Student: The binder covers a surface of quinol oxidase from Pseudomonadota made mostly of loops, where aromatic side chains and prolines lie among lysines.

Target: MISSVTGAEGTTPYTAVKNAKGVQEIVMTAKSYSFSPDRVIVQVGVAVELKIKKSGWTPHTFIIDDPASGLDIKEKLRASKYTVIKFTPEQKGEFAFYCGKKLPFGKSHREKGMHGILEVR

Starting minibinder: DLRRFLRLIRKYARNPRQSDRNVAELRRRAREHPGEDFAAEFVESYEAFRRRNPRLTARQARRFLRALERYARDA

Predicted structure:
């Protein structure tokens, strides 16, 4: 009961910037129960390098499995170093990413708010 | 800390009164150590499990423990 308001501060949508090699770099934090940023904007057809740091002890994953995206990403996140995910989005649109973890009898992490949008332009 | 956490889960399996004391301790630990967020999630899961299983059998407790151990391996 209690601190339902303090988790409402969203992250500013993040537009990826290309590095010297032309790769769109994104740095993200995963914690219970959110990704930050939770909206990321990338250009279609340009390689993406997504680095995710997990904080805390709770296991988390990063999943994009919407068939419309043309992506099939399912990665367990590491506790002590960045998990690096590389992909090239080939379809424009907005596609959900989420954590698929769930303890028995509990809400899934996605139901607790651990999801976001990959916006491919 | 994962091993200590699993030892507490096993105590939950054997004795409802001890389980209630252990859950109270885990709730306190979660408040005092935010980096140990796993404890808070466990408390949520355990309380839901007990509401659906108010008369805890040894079989039910073992099944719950195994599910928690599988979840915890990914921590």
């Amino acid at each position: 009961m209690i601190s339902s308001v303090t988790g409402a501060e969203g992250t500013t949508p993040y537009t990826a910037v290309k590095n010297a090699k032309g790769v769109q770099e994104i740095v993200m934090t995963a914690k219970s129960y959110s990704f930050s940023p939770d909206r990321v904007i990338v250009q279609v057809g340009v390689a993406v390098e997504l680095k995710i740091k997990k904080s805390g002890w709770t296991p988390h994953t990063f999943i994009i499995d919407d068939p419309a995206s043309g992506l099939d990403i399912k990665e367990k996140l590491r506790a002590s170093k960045y998990t690096v995910i590389k992909f090239t989005p080939e379809q424009k649109g907005e596609f959900a990413f989420y954590c698929g973890k769930k303890l028995p009898f509990g809400k899934s992490h996605r139901e607790k708010g651990m999801h976001g949008i990959l916006e491919v332009r | 800390d994962l091993r200590r956490f699993l030892r507490l889960i096993r105590k939950y399996a054997r004795n409802p009164r001890q389980s209630d004391r252990n859950v109270a301790e885990l709730r306190r630990r979660a408040r005092e150590h935010p980096g140990e967020d796993f404890a808070a999630e466990f408390v949520e899961s355990y309380e839901a499990f007990r509401r659906r299983n108010p008369r805890l059998t040894a079989r039910q407790a073992r099944r719950f423990l195994r599910a928690l151990e599988r979840y915890a391996r990914d921590a």

How do they meet?

Tutor: The complexes are computer models, so every binding outcome is likewise predicted rather than measured. The binder's third and fourth helices lie across two target loops, one bearing Trp57, Thr58 and Pro59, the other Leu103, Pro104 and Phe105. Acidic binder residues pair with target Lys76, Lys101 and Lys112.

Student: With that design as the current lead, what does F42K+Y71D do?

Tutor: Predicted binding is reduced. Binder Tyr71, in helix 4, lies against target Pro59, Lys101, Lys102 and Leu103 and hydrogen-bonds to His109, while binder Phe42 grazes Leu103. With both rings exchanged for charges, the model cannot place the binder reliably. The pair is dropped.

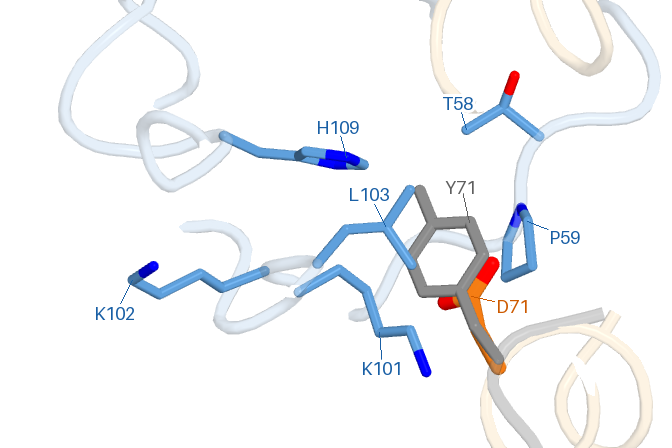
Y71D near target Pro59, Leu103 and His109, with the old side chain gray, the new one orange and target residues blue. Each close-up shows one of several predicted models, with close polar atoms joined by dashes; the discussion ignores those that don't recur across predictions.

Student: What about R52Y+Y71I?

Tutor: Predicted binding is essentially unchanged, so the current lead stays. Binder Ile71 loses the bond to target His109 but touches Leu103 and Pro104, and binder Tyr52 meets target Phe105 as the arginine does. Nonpolar contact may offset the loss.

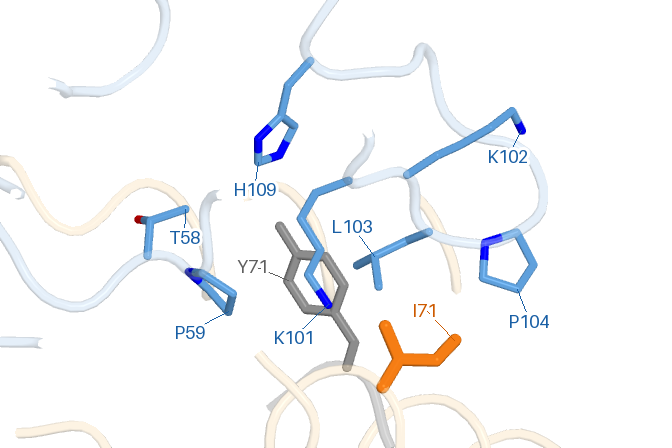
Y71I beside target Leu103, Pro104 and His109.

Student: And D1G+F5Y?

Tutor: This design is more likely to bind, by the model, and becomes the current lead. In binder helix 1, Tyr5 rests on target Trp57, whereas Phe5 has no lasting contact. Binder Arg4 and Leu8 join it, and Gly1 just brushes the ring. Recruiting this helix probably helps, though neither replacement is tested alone.

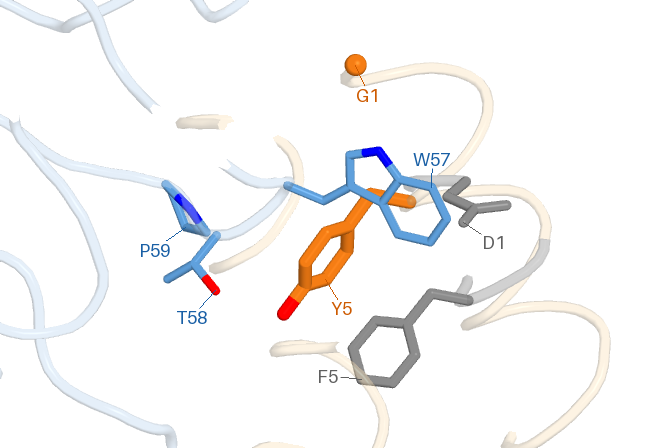
D1G+F5Y near target Trp57, Thr58 and Pro59, with the old binder laid onto the new pose.

Student: How does R4F+L68Y fare?

Tutor: It is about as likely to bind, by the model, and is not kept. Binder Tyr68 meets target Pro104 just as leucine does. Binder positions 4, 5 and 8 release target Trp57, perhaps balanced by a new hydrogen bond from binder Asp37 to that residue's backbone.

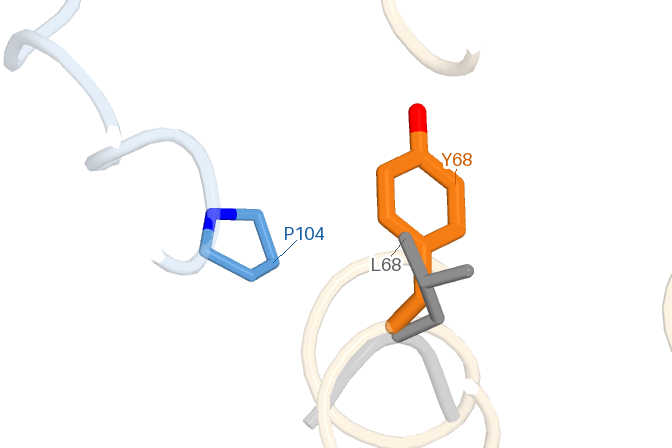
L68Y beside target Pro104.

Student: What comes of E25L+L68M?

Tutor: Predicted binding is improved, and both carry forward. Binder Met68 keeps the contact with target Pro104, while position 25, in helix 2, stays off the interface. Binder Asp37 and Glu41 gain hydrogen bonds to the target's Trp57 backbone and His109, respectively. Flexible methionine might let the helices settle differently, but the cause is unclear.

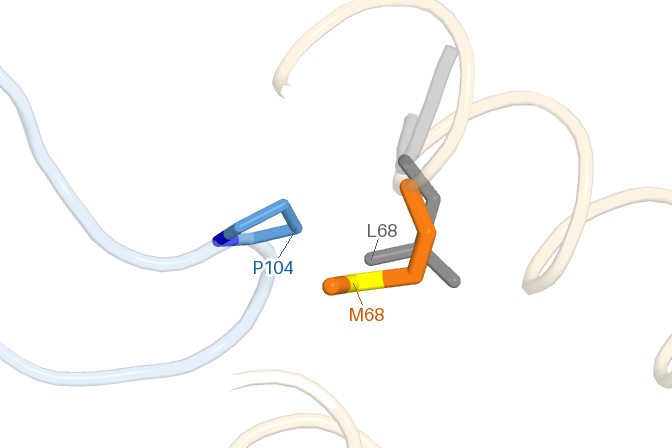
L68M beside target Pro104.

Student: And the round with R52E+Y71F?

Tutor: The model rates it less likely to bind, so it is discarded. Binder Phe71 keeps broad contact but lacks the hydroxyl that bonds to target His109. Binder position 52 loses its faint touch on target Phe105, and binder Ser45 its bond to the Pro104 backbone. Those missing hydrogen bonds may matter, as may the charge reversal.

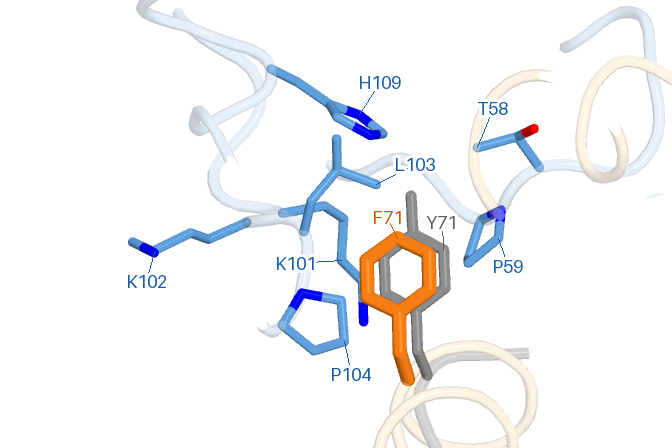
Y71F among target Pro59, Lys101, Pro104 and His109.

Student: What does G1D+V23A+L26M give?

Tutor: Improved predicted binding, and a new current lead. Binder Asp1 only skims target Trp57, like glycine, and the helix 2 replacements make no lasting target contact. Elsewhere, binder Glu36 and Phe38 gain contact with Trp57, and binder Asp74 with target Pro59, suggesting an indirect effect.

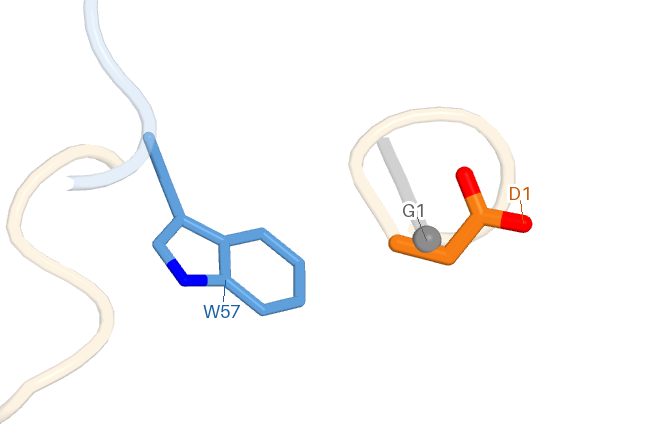
G1D near target Trp57.

Student: How about E36L+F49W+Y71N?

Tutor: Predicted binding is greatly reduced, and the current lead stands. Binder Leu36 and Trp49 retain their predecessors' partners, target Trp57 and Phe105. Binder Asn71 still touches target Pro104 but loses Pro59 and His109. A short polar side chain probably cannot span that site, although the other replacements may contribute.

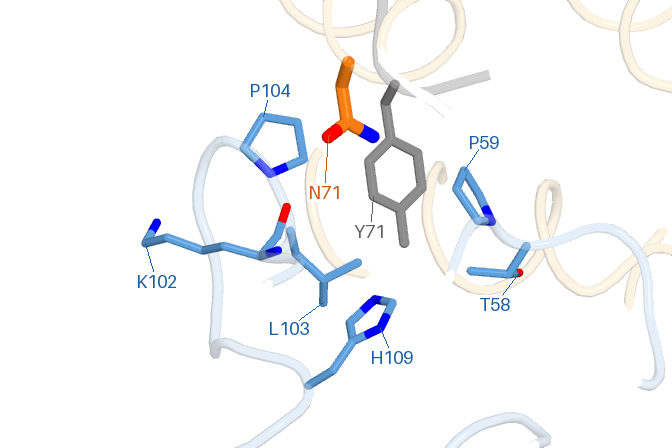
Y71N near target Pro59, Pro104 and His109.

Student: And E44H+F64I?

Tutor: That design is far less likely to bind, by the model, and is set aside. In the current lead, Glu44 forms a salt bridge with target Lys112, and binder Phe64 lies against target Phe105. The variant has no dependable placement; losing the charge, the ring or both could be responsible.

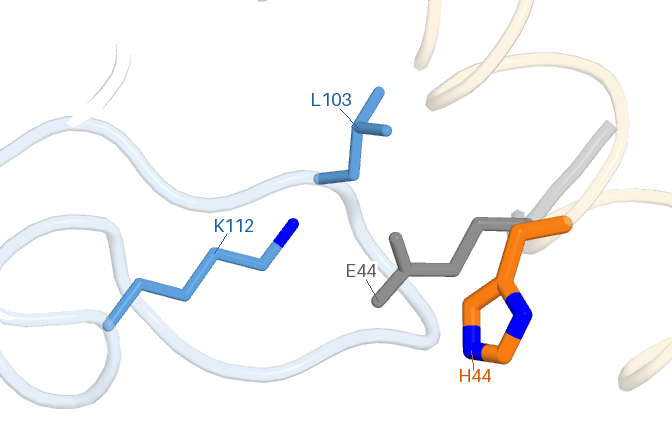
E44H beside target Leu103 and Lys112.

Student: What happens with A23V+M68Q?

Tutor: Predicted binding is reduced, so neither stays. Binder position 23 remains off the interface, and Gln68 still meets target Pro104, but binder Ala48 leaves target Phe105. A polar amide may suit proline's hydrocarbon ring less well than methionine does.

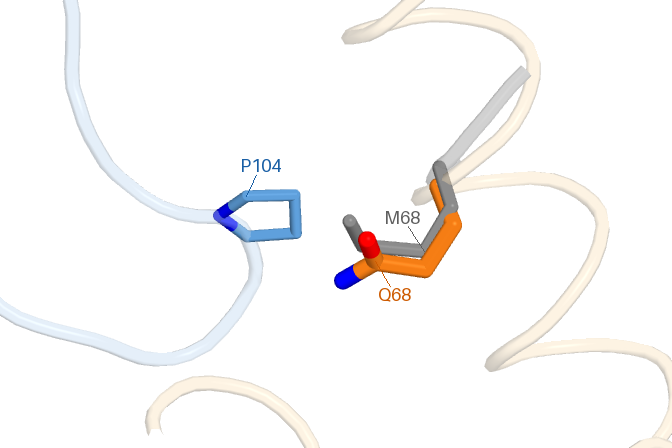
M68Q beside target Pro104.

Student: What about S45T+R73Q?

Tutor: This round sharply reduces predicted binding and is dropped. Binder Ser45, in helix 3, hydrogen-bonds to the backbone of target Pro104; threonine touches that proline without the bond, perhaps hindered by its extra methyl. Binder position 73 gives up only a glancing contact with target Lys76.

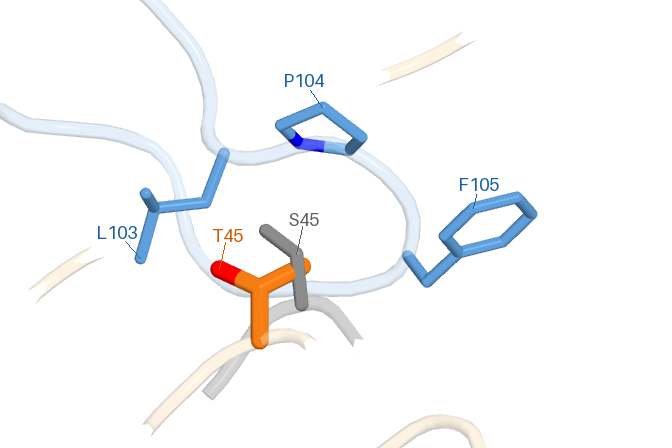
S45T near target Leu103, Pro104 and Phe105.

Student: And E41V+R63W?

Tutor: By the model it is less likely to bind, leaving the current lead in place. Binder Glu41 hydrogen-bonds to target Tyr33 and His109. Valine cannot, though it still touches Thr58 and Leu103. Binder Trp63 meets target Phe105 as arginine does, so the lost polar contacts are a plausible cause.

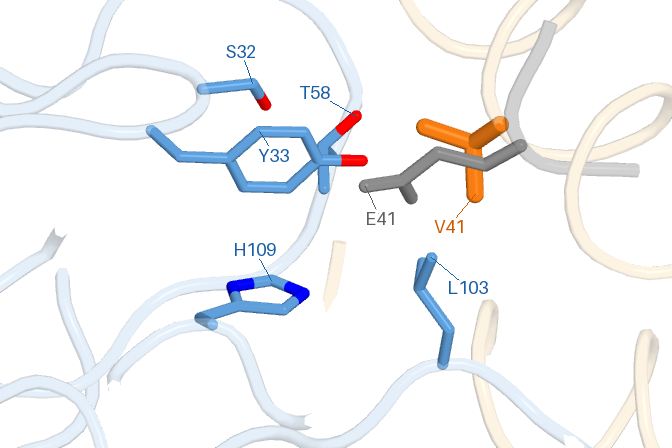
E41V among target Tyr33, Thr58, Leu103 and His109.

Student: How does E41S+D74E fare?

Tutor: Predicted binding is improved, making this the current lead. Binder Ser41 keeps only the bond to target Tyr33. Binder Glu74 preserves contact with target Pro59 and the Lys101 salt bridge, and its backbone now bonds to Lys76. Binder Tyr71 also reaches target Thr58 and Leu103, possibly using room that the smaller serine frees.

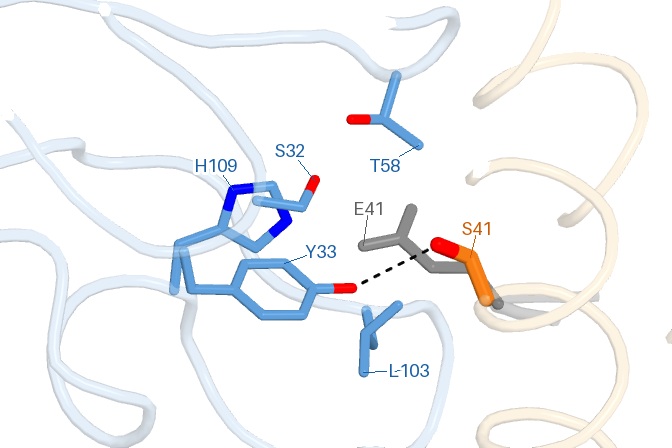
E41S among target Tyr33, Thr58, Leu103 and His109.

Student: What does F38V+A75M do?

Tutor: The design becomes much less likely to bind, by the model, and is rejected. Binder Val38 makes fuller contact with target Trp57, and terminal Met75 trades target Thr58 for Trp57, while binder Leu2 and Asp37 stop resting against it. The newcomers may disturb the fit around that ring.

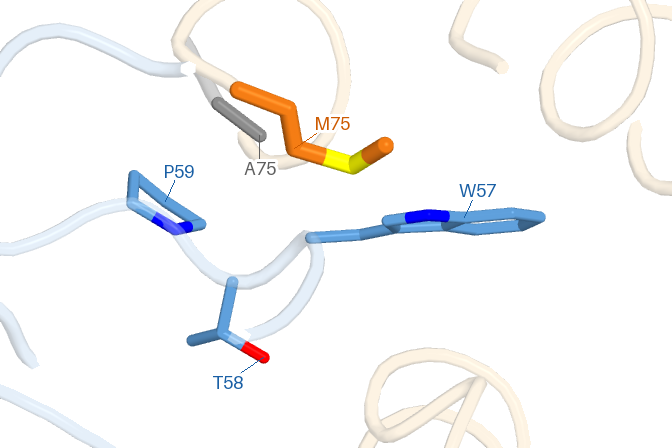
A75M near target Trp57, Thr58 and Pro59.

Student: And L2W+E74V?

Tutor: Predicted binding is reduced, and neither is retained. Binder Trp2 meets target Trp57 as leucine does, but binder Val74 loses target Pro59, Lys76 and Lys101. Removing an acid beside lysines is the likelier explanation.

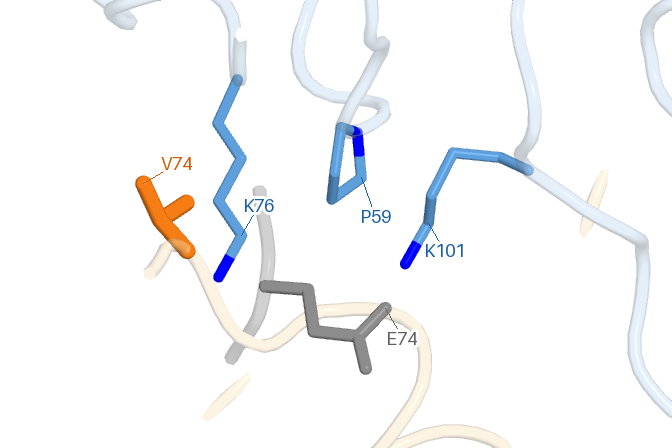
E74V near target Pro59, Lys76 and Lys101.

Student: What comes of S41F+S45T?

Tutor: A large reduction in predicted binding, so the current lead holds. Binder Phe41 lies against target Leu103 and Pro104, and binder Thr45 against Pro104, but the serines' bonds to target Tyr33 and the Pro104 backbone vanish. Added bulk apparently does not compensate.

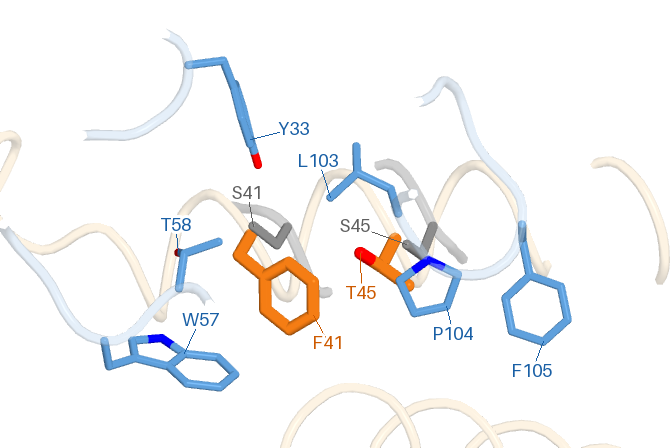
S41F+S45T near target Tyr33, Leu103 and Pro104.

Student: How about S45N+E74D?

Tutor: Predicted binding is greatly reduced, and the pair is discarded. Binder Asn45 bonds to the backbone of target Phe105 instead of Pro104, while binder Ser41 loses target Tyr33 and binder Met68 loses Pro104. Binder Asp74 keeps glutamate's contacts and adds a salt bridge to target Lys76, so suspicion falls mainly on asparagine.

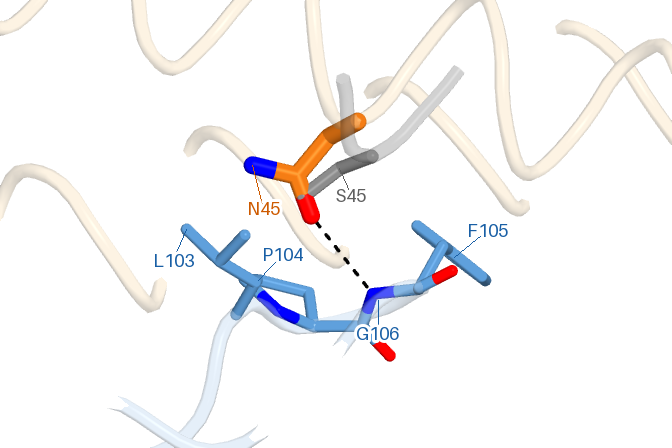
S45N beside target Leu103, Pro104, Phe105 and Gly106.

Student: Which design is best overall?

Tutor: The one from the E41S+D74E round, which is far more likely to bind than the start, by the model. It carries F5Y+V23A+E25L+L26M+E41S+L68M+D74E, with position 1 back to aspartate.

Final design: DLRRYLRLIRKYARNPRQSDRNAALMRRRAREHPGEDFAASFVESYEAFRRRNPRLTARQARRFLRAMERYAREA

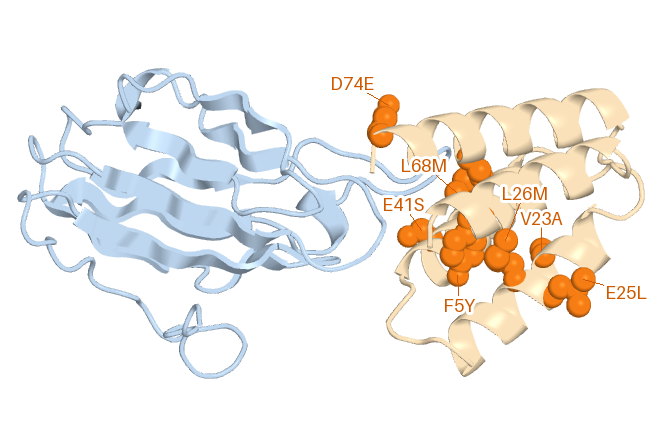
The final complex, with the target pale blue, the binder pale orange and side chains that differ from the start as orange spheres.

Student: So what does this target want from a binder?

Tutor: The predictions favor nonpolar cover for its loops: binder Leu2 and Tyr5 on target Trp57, binder Phe49 and Phe64 on target Phe105, and binder Met68 on target Pro104. At binder position 71, tyrosine combines broad contact with a bond to target His109, though isoleucine is tolerated alongside R52Y.

They also favor well-placed polar groups: binder Asp37 for target Ser32 and Thr58, small serines at 41 and 45 for target Tyr33 and the Pro104 backbone, and acids at 44 and 74 for target Lys112 and Lys101.

Since replacements come in groups, each preference is an inference. With that caution, the predictions argue against enlarging binder position 45, making 41 nonpolar, putting short polar residues at 71, removing the acids at 44 and 74, or crowding target Trp57 from the binder's C-terminus.